Mutating a minibinder against a DNA repair methyltransferase

The target is the methylated-DNA--[protein]-cysteine S-methyltransferase of Limosilactobacillus gastricus: MIRTNWQSPLGEITILSDHQFLFGLWFKQANHYGAHYQLDEIALGTTDVADLTINWLTQYFNHQIVDPRLIPVHPVGTPFQMVVWQQLREIPYGQAKTYRELAQTLHSSPRAIGNAVGRNPISIIIPCHRILNVHQQMTGYAGGIARKQFLLELEGIPFKD

The starting binder is a two-helix design of 63 residues: MRKFSKKEQLKMVRRQFEHELKEYDEFVRKNGGKSDDDKKQAEILLILIIKTYIDPLKIIKKQ

Computed backbone of the complex, before any changes:
Amino acid sequence: MIRTNWQSPLGEITILSDHQFLFGLWFKQANHYGAHYQLDEIALGTTDVADLTINWLTQYFNHQIVDPRLIPVHPVGTPFQMVVWQQLREIPYGQAKTYRELAQTLHSSPRAIGNAVGRNPISIIIPCHRILNVHQQMTGYAGGIARKQFLLELEGIPFKD
Amino acid sequence: MRKFSKKEQLKMVRRQFEHELKEYDEFVRKNGGKSDDDKKQAEILLILIIKTYIDPLKIIKKQ
């Protein structure tokens, strides 16, 4: 595995990849930064996957709708987390879902959904920022509410303060 | 940065779909059959993987 640092419009992003897959994408100092990986023990460098991911992110931050399926993701977590993250991937650019909607689909609770959403290891590409409460409010984001607000505004997703 | 053709994009998406189906097989092997809740989650995961990749129009929306 290789750790790659990239400067985004929202601050530094750490990308964790190998020659086949993207394993992680975190804003520096986000909640659950690095997941279970010991990032300080992973060598700095780049991979073709990291370069592909940076190109995708560059287009995304330039207001382009880019297909996230082009990025070879490999998120690692519990069975429940993986199901929740897969559900997040169904939310199209410019749209939002509620924690309650996901909970109903997955026969769970909004609290359990929120916990799994907050542990998403691949920010933006697995779009956990597209989840709001039933009142269309931002209640949390691993990278901080200011970053969530920016991402929602970039995509044109309405929300309430 | 290089713009991918529609044919190239479909190949990249198909390769990832095949990978996620392989991971699904591992998910079922590791977690399947342990409880009714585990079986339900495995079924939901497969449906979601298929749903993610059955709509090629998500690529076309950029055209």
């Amino acid at each position: 595995m290789i750790r790659t640092n990239w400067q985004s419009p929202l601050g530094e992003i750490t990308i964790l990849s190998d020659h086949q897959f993207l394993f992680g994408l975190w804003f520096k100092q986000a909640n659950h930064y690095g997941a279970h990986y010991q990032l300080d023990e992973i060598a700095l460098g780049t991979t073709d996957v990291a370069d592909l991911t940076i190109n995708w992110l560059t287009q995304y931050f330039n207001h382009q709708i880019v297909d996230p399926r082009l990025i070879p993701v490999h998120p690692v977590g519990t069975p429940f987390q993986m199901v929740v993250w897969q559900q997040l991937r169904e939310i199209p650019y410019g749209q939002a879902k509620t924690y309650r909607e996901l909970a109903q689909t997955l026969h769970s609770s909004p609290r359990a959904i929120g916990n799994a959403v907050g542990r998403n290891p691949i920010s933006i590409i697995i779009p956990c920022h597209r989840i709001l409460n039933v009142h269309q409010q931002m209640t949390g984001y691993a990278g901080g509410i200011a970053r969530k607000q920016f991402l929602l505004e970039l995509e044109g997703i309405p929300f309430k303060d | 940065m290089r713009k991918f053709s529609k044919k190239e994009q479909l190949k990249m998406v198909r390769r990832q779909f095949e990978h996620e189906l392989k991971e699904y097989d591992e998910f079922v092997r590791k977690n399947g059959g342990k409880s009714d809740d585990d079986k339900k989650q495995a079924e939901i995961l497969l449906i979601l993987i298929i749903k993610t990749y059955i709509d090629p129009l998500k690529i076309i929306k950029k055209q």

The target site combines nonpolar patches around L52, P72 and V83 with a loop bearing V73 and H74 and a polar group comprising R69, Q86, R89 and E90. All structures and binding outcomes here come from computation, and none has been checked by experiment. Each step mutates the binder and compares it with the parent, the best design so far. Mutations carry forward only when a variant becomes the new parent.

1. R2K changes a residue in the binder's opening loop that has no consistent target contact. The variant is predicted to bind better and becomes the parent. K2 only grazes target Q59, but binder M1 now lies against target L52 and W56 and hydrogen-bonds through its backbone to target N55. The benefit may therefore be indirect.

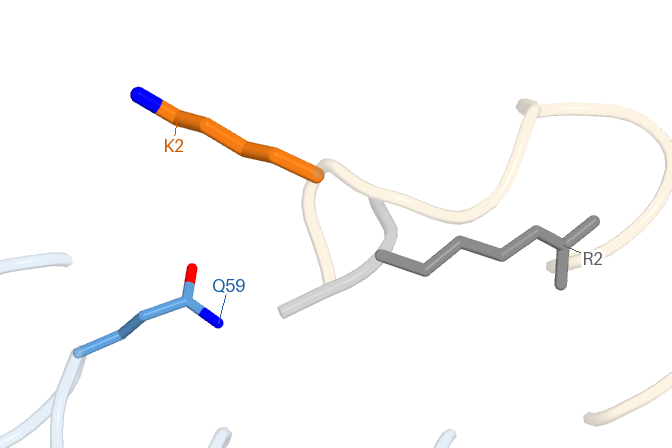
R2K near target Q59, with the old side chain gray, the new one orange and the target blue. Here and below, any dashes link polar atoms that lie close in one sampled model; the text follows the consensus of the predictions, so the two can differ.

2. I59T replaces a second-helix residue that lightly touches target D67 and R69. Predicted binding is worse, and the binder cannot be placed reliably. Threonine is smaller and more polar, so even this marginal position may benefit from nonpolar surface.

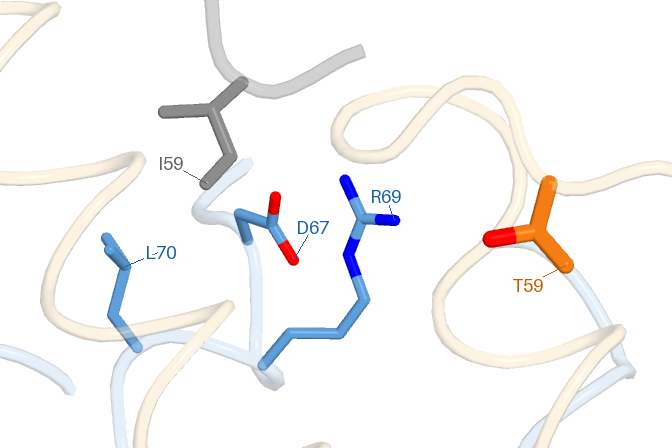
I59T beside target D67, R69 and L70.

3. H19F, E20D, E23S and D25K alter the first helix. Binder H19 rests on target F21 and hydrogen-bonds to target H74, which binder E23 also touches. Binder E20 forms a salt bridge with target R89, while D25 has no steady partner. The combination is predicted to bind worse and gives no dependable complex, leaving the cause unresolved.

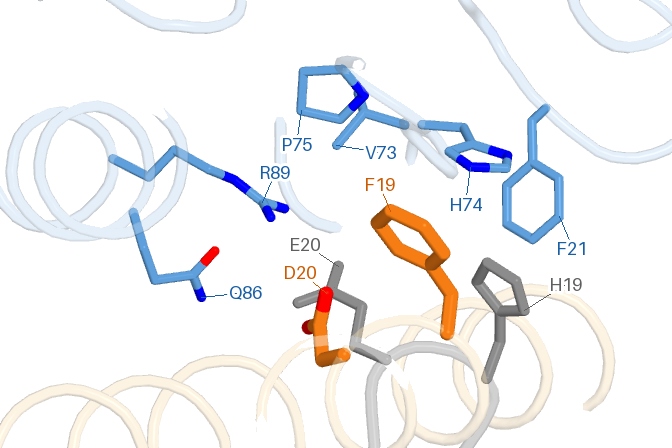
H19F and E20D near target F21, H74 and R89.

4. Q16F and L48R change one residue on each helix. Binder Q16 lies against target P72 and hydrogen-bonds to the target V73 backbone, while binder L48 covers target Q86, Q87 and E90. Predicted binding is far worse, with no clear docking position. Phenylalanine cannot make that hydrogen bond and arginine adds charge at a packed position, so either could be responsible.

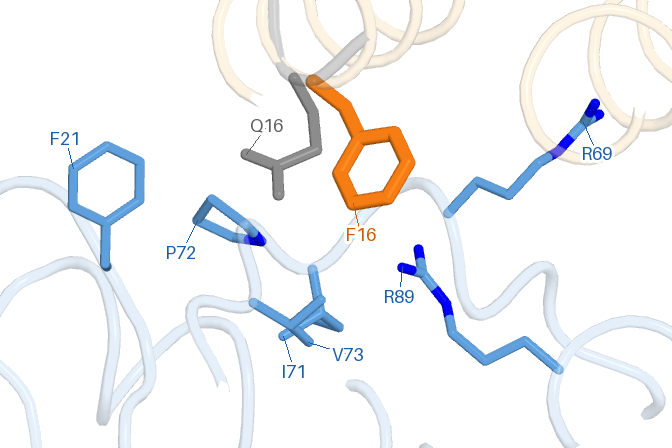
Q16F among target F21, P72 and V73.

5. Q41N and K58R are conservative second-helix mutations. Binder Q41 brushes target F80, V83 and L106, and binder K58 brushes target R69. Predicted binding is essentially unchanged, so the parent stays. N41 just reaches target V83 and R58 has no lasting contact, suggesting that the lost contacts contribute little.

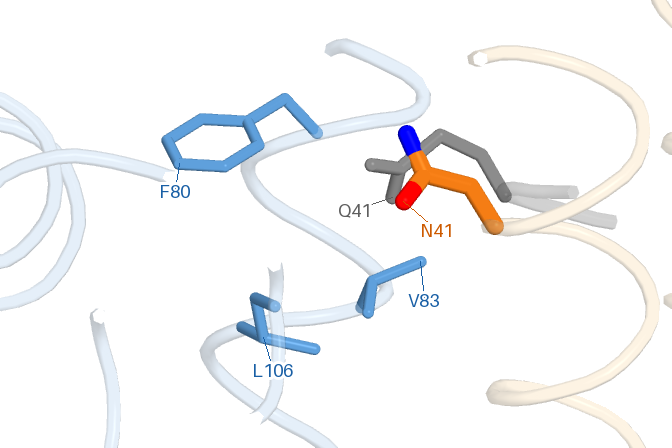
Q41N beside target F80, V83 and L106.

6. E20S replaces the salt-bridge partner of target R89, and Q41Y enlarges the residue skimming target F80, V83 and L106. The pair is predicted to bind far worse, and its placement is uncertain. Lost charge pairing and crowding by tyrosine are both plausible causes.

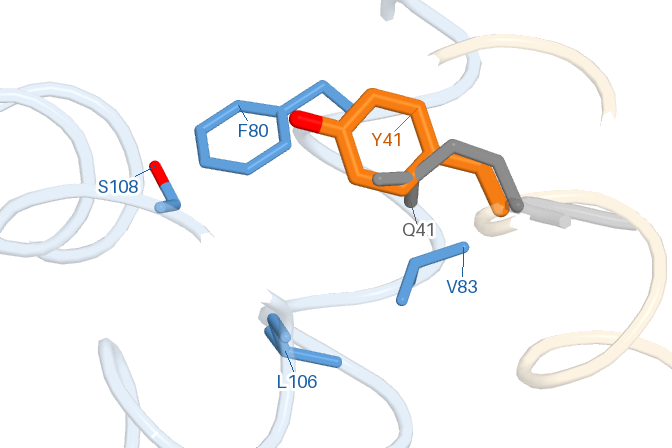
Q41Y near target F80, V83, L106 and S108.

7. M1S changes the binder's first residue, which nestles among target L52, W56, Q59, V66 and L70 and bonds through its backbone to target N55. This mutation is predicted to make binding far worse. No reliable complex emerges, probably because the short, polar serine cannot replace methionine's packing.

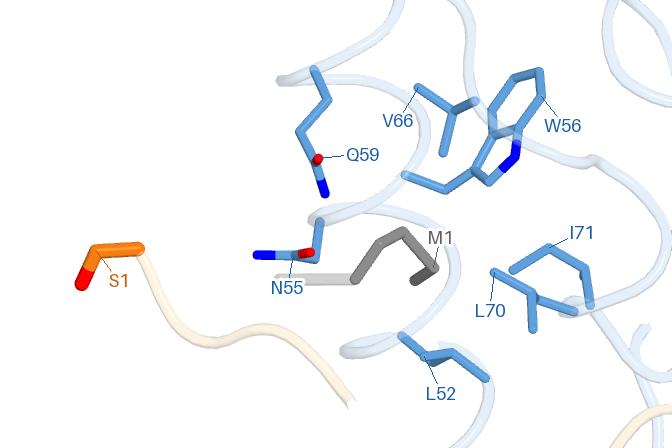
M1S among target L52, N55, W56 and L70.

8. L45Q puts an amide where the binder's second helix presses on target V83 and Q86. The variant is predicted to bind far worse and has no well-defined pose. The position likely needs a nonpolar side chain, since burying an amide is costly without hydrogen-bond partners.

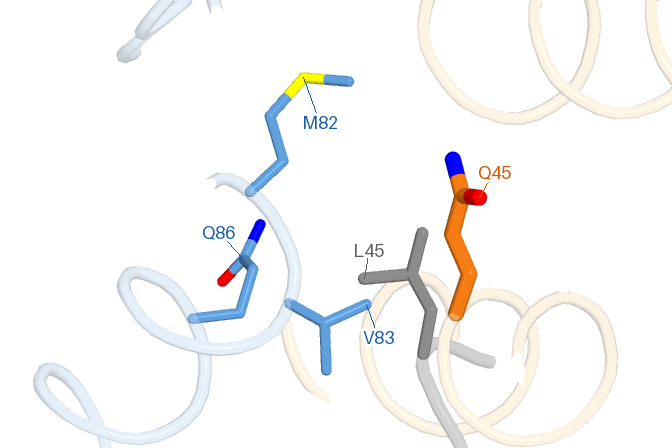
L45Q facing target M82, V83 and Q86.

9. M1A, K40E, K51Y and Y53E come together. Binder M1 occupies the patch around target W56, K40 grazes target H107, and K51 leans on target E90. Binder Y53 touches target R69 and hydrogen-bonds to target R89. Predicted binding is far worse, without a trustworthy structure. Shortening M1 echoes step 7, though the other mutations may contribute.

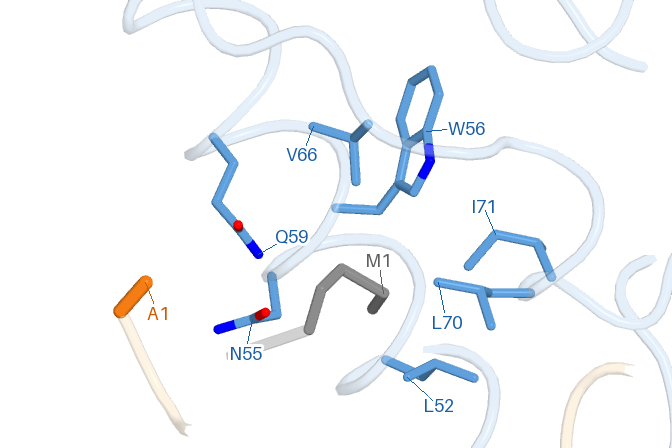
M1A near target L52, W56, V66 and L70.

10. E23P, K51Y, T52F and Y53R span both helices. Binder E23 meets target H74, and binder K51 meets target E90. Binder T52 and Y53 both contact target R69 and hydrogen-bond to target Q86 and R89, respectively. The set is predicted to bind far worse and cannot be docked with confidence. Proline may disrupt the first helix, but lost hydrogen bonds or charge repulsion could also matter.

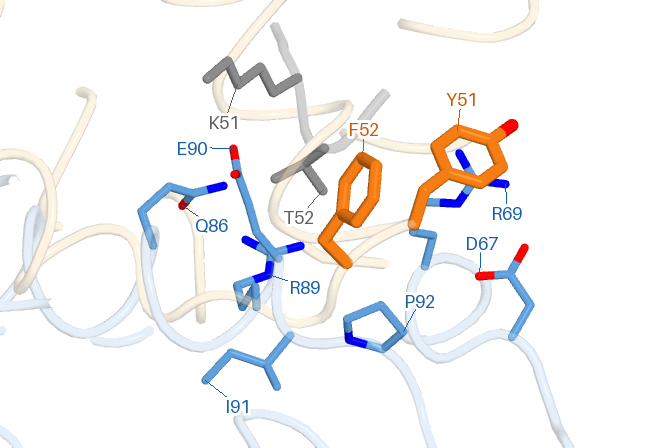
T52F and K51Y near target R69, Q86 and E90.

11. L48M exchanges one nonpolar side chain for another against target Q86, Q87 and E90. Predicted binding is far worse, and the binder's position becomes uncertain. Hydrophobicity alone seems insufficient here: branched leucine may fit where the more flexible methionine does not.

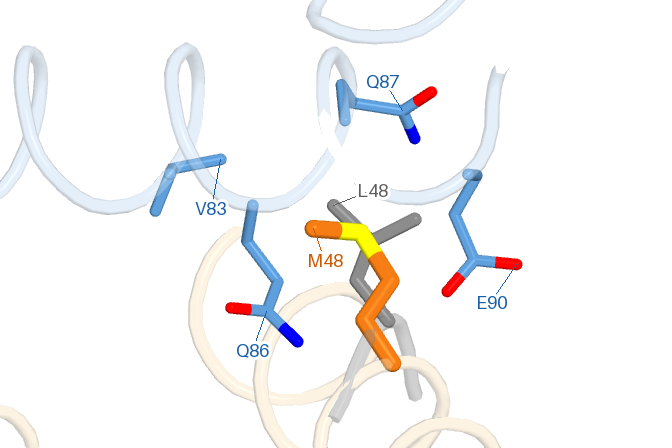
L48M against target V83, Q86, Q87 and E90.

12. T52S removes a methyl group from a residue that lies against target R69, bonds to it through the backbone and hydrogen-bonds to target Q86. The variant is predicted to bind better and becomes the parent. S52 hydrogen-bonds to both partners, and the binder shifts. Binder F4, M12 and Q16 gain packing with target D48, P72 and V73, respectively, while binder M1 loses some contacts. The smaller side chain may permit better overall seating.

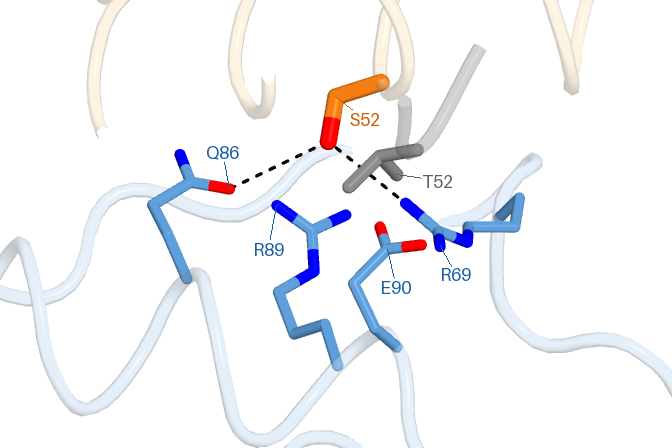
T52S beside target R69, Q86, R89 and E90.

13. Q16N shortens the residue bonded to the target V73 backbone, and H19F replaces the ring that touches target F21 and hydrogen-bonds to target H74. Together they are predicted to bind far worse, with no convincing pose. Asparagine may fall short of the backbone, although this pair does not isolate that effect.

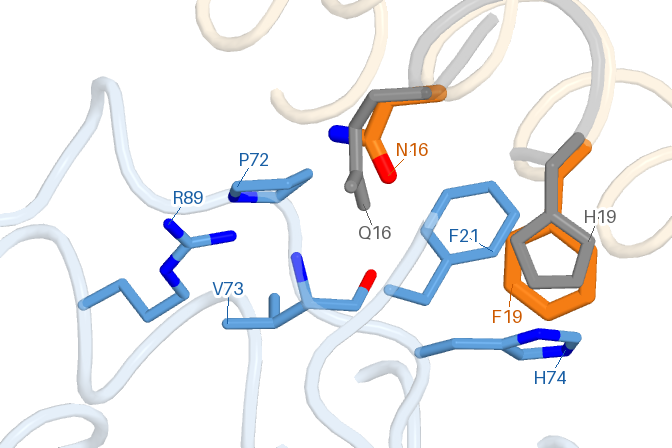
Q16N and H19F near target F21, P72, V73 and H74.

14. M12F changes a residue resting on target P72, and E20D shortens one that bonds to target Q86 and pairs with target R89. Predicted binding is better, and both mutations carry forward. F12 spans target L52 and P72, whereas D20 loses the salt bridge and only brushes target Q86. Aromatic packing may outweigh that loss; the salt bridge appears dispensable in this design.

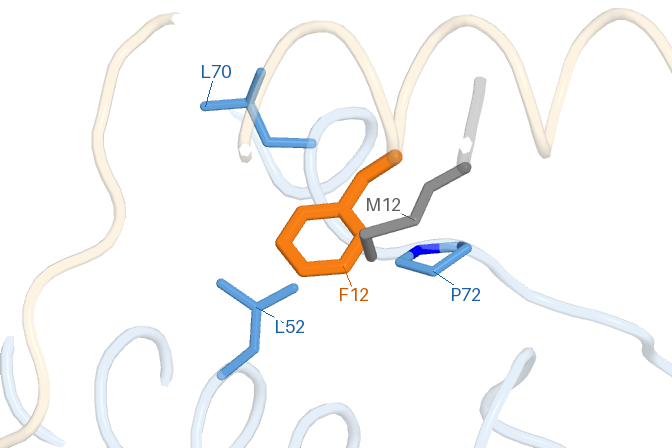
M12F against target L52, L70 and P72.

15. F12L, F27H, N31F and K51P are combined. Binder F12 covers target L52 and P72, F27 covers target P79 and V83, N31 skims target P79, and K51 meets target E90. The variant is predicted to bind far worse and lacks a reliable placement. Reduced nonpolar packing or a proline-distorted helix could explain this.

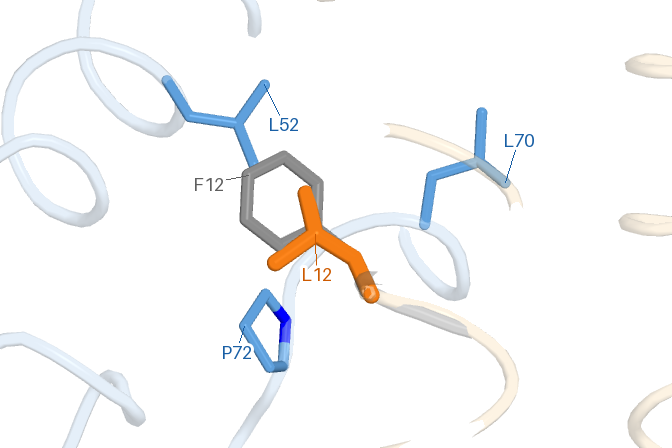
F12L beside target L52, L70 and P72.

16. M1K, F27L, L45M and I49V all replace nonpolar residues. Binder M1 touches target N55, F27 sits on target P79 and V83, L45 meets target V83 and Q86, and I49 grazes target Q86. Binding is predicted to be far worse. L27 loses target V83 and K1 scarcely reaches target N55, while M45 and V49 keep their partners. These modest contact changes do not fully explain so large a drop.

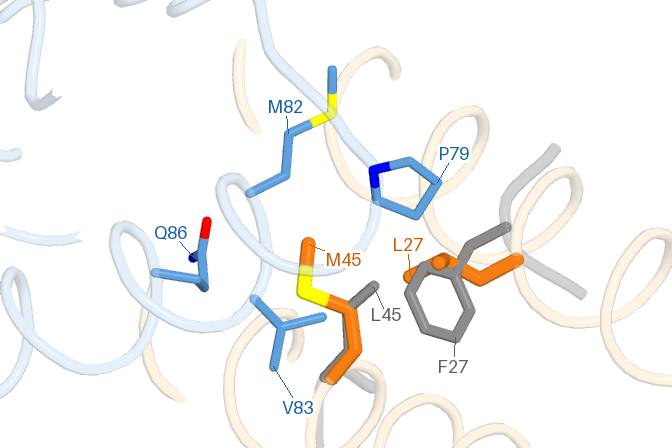
L45M and F27L near target P79, M82, V83 and Q86.

17. Q16I replaces the glutamine that lies along target P72 and V73 and bonds to the latter's backbone. The variant is predicted to bind far worse, with no dependable pose. Alongside steps 4 and 13, this single mutation suggests that both glutamine's amide and its reach matter.

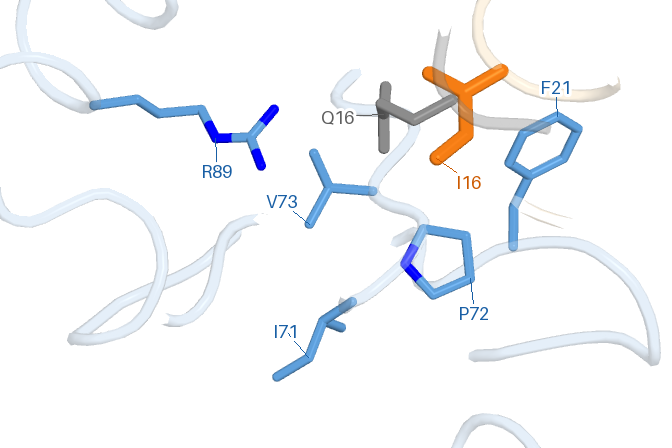
Q16I among target F21, P72 and V73.

18. R15D and K40Y replace two positive residues. Binder R15 hydrogen-bonds to the backbone of target H19 and Q20 and lies against target Q20 and F21, while binder K40 touches target H107. The pair is predicted to bind better and becomes the parent. D15 retains contact with target F21. Y40 covers target L106 and H107 and bonds to the target T105 backbone, and binder F12 gains target V49. Either mutation could supply the benefit.

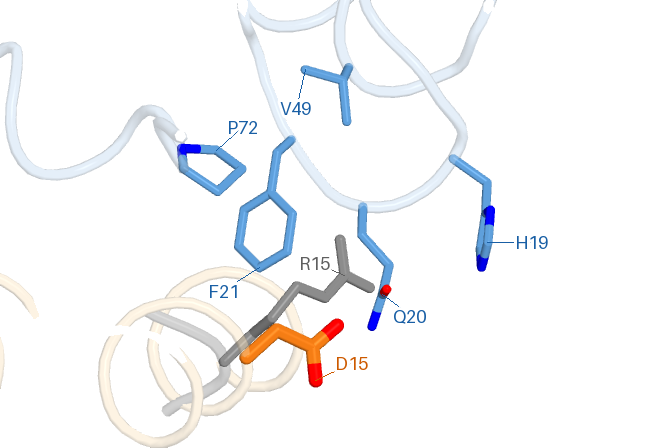
R15D near target H19, Q20 and F21.

19. H19F, Y40K, L45F and P56A affect both helices. Binder H19 contacts target F21 and H74, Y40 engages target T105 to H107, L45 meets target V83 and Q86, and P56 touches target R69. Predicted binding is better, and all four are kept. F19 and F45 retain their partners and both add target M82. K40 keeps only target H107, and A56 grazes target R69 and L70. Broader aromatic packing and removal of a helical proline may both help. The presence of H19F here suggests that its companions, or the earlier backgrounds, account for the losses in steps 3 and 13.

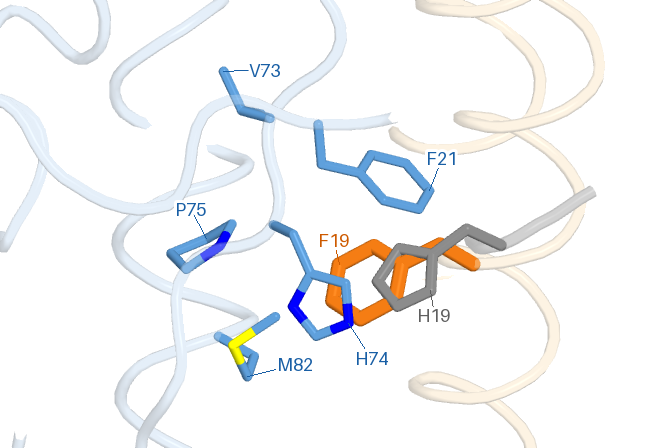
H19F beside target F21, H74 and M82.

The best design overall comes from step 19 and is predicted to bind far better than the start: MKKFSKKEQLKFVRDQFEFDLKEYDEFVRKNGGKSDDDKKQAEIFLILIIKSYIDALKIIKKQ

It carries R2K, M12F, R15D, H19F, E20D, L45F, T52S and P56A.

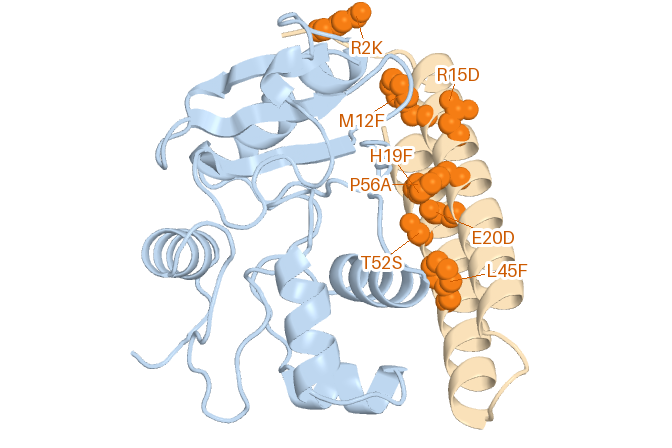
The final complex, with the target pale blue, the binder pale orange and side chains that differ from the start as orange spheres.

Against this target, the predictions favor broad nonpolar packing around a few well-placed polar groups. Single mutations give the clearest guidance. They favor binder Q16 for reaching the target V73 backbone, leucine at 48 against target Q86, Q87 and E90, a nonpolar residue at 45 over target V83, and a small serine at 52 beside target R69. They also support methionine at 1, lysine at 2 and isoleucine at 59.

The predictions further favor phenylalanine at binder position 12, against target V49, L52 and P72, and at 19 and 45, around target M82, although each arrives with other mutations. Binder F27 extends this surface over target P79 and V83, and both variants replacing it fare far worse. The salt bridge from binder E20 and the hydrogen bond from binder Y40 appear optional.

The changes to avoid, by these predictions, are polar replacements at binder positions 1, 45 and 59, shorter or nonpolar residues at 16, and even the conservative methionine at 48. New helical prolines also look unfavorable, though they are tested only in combination.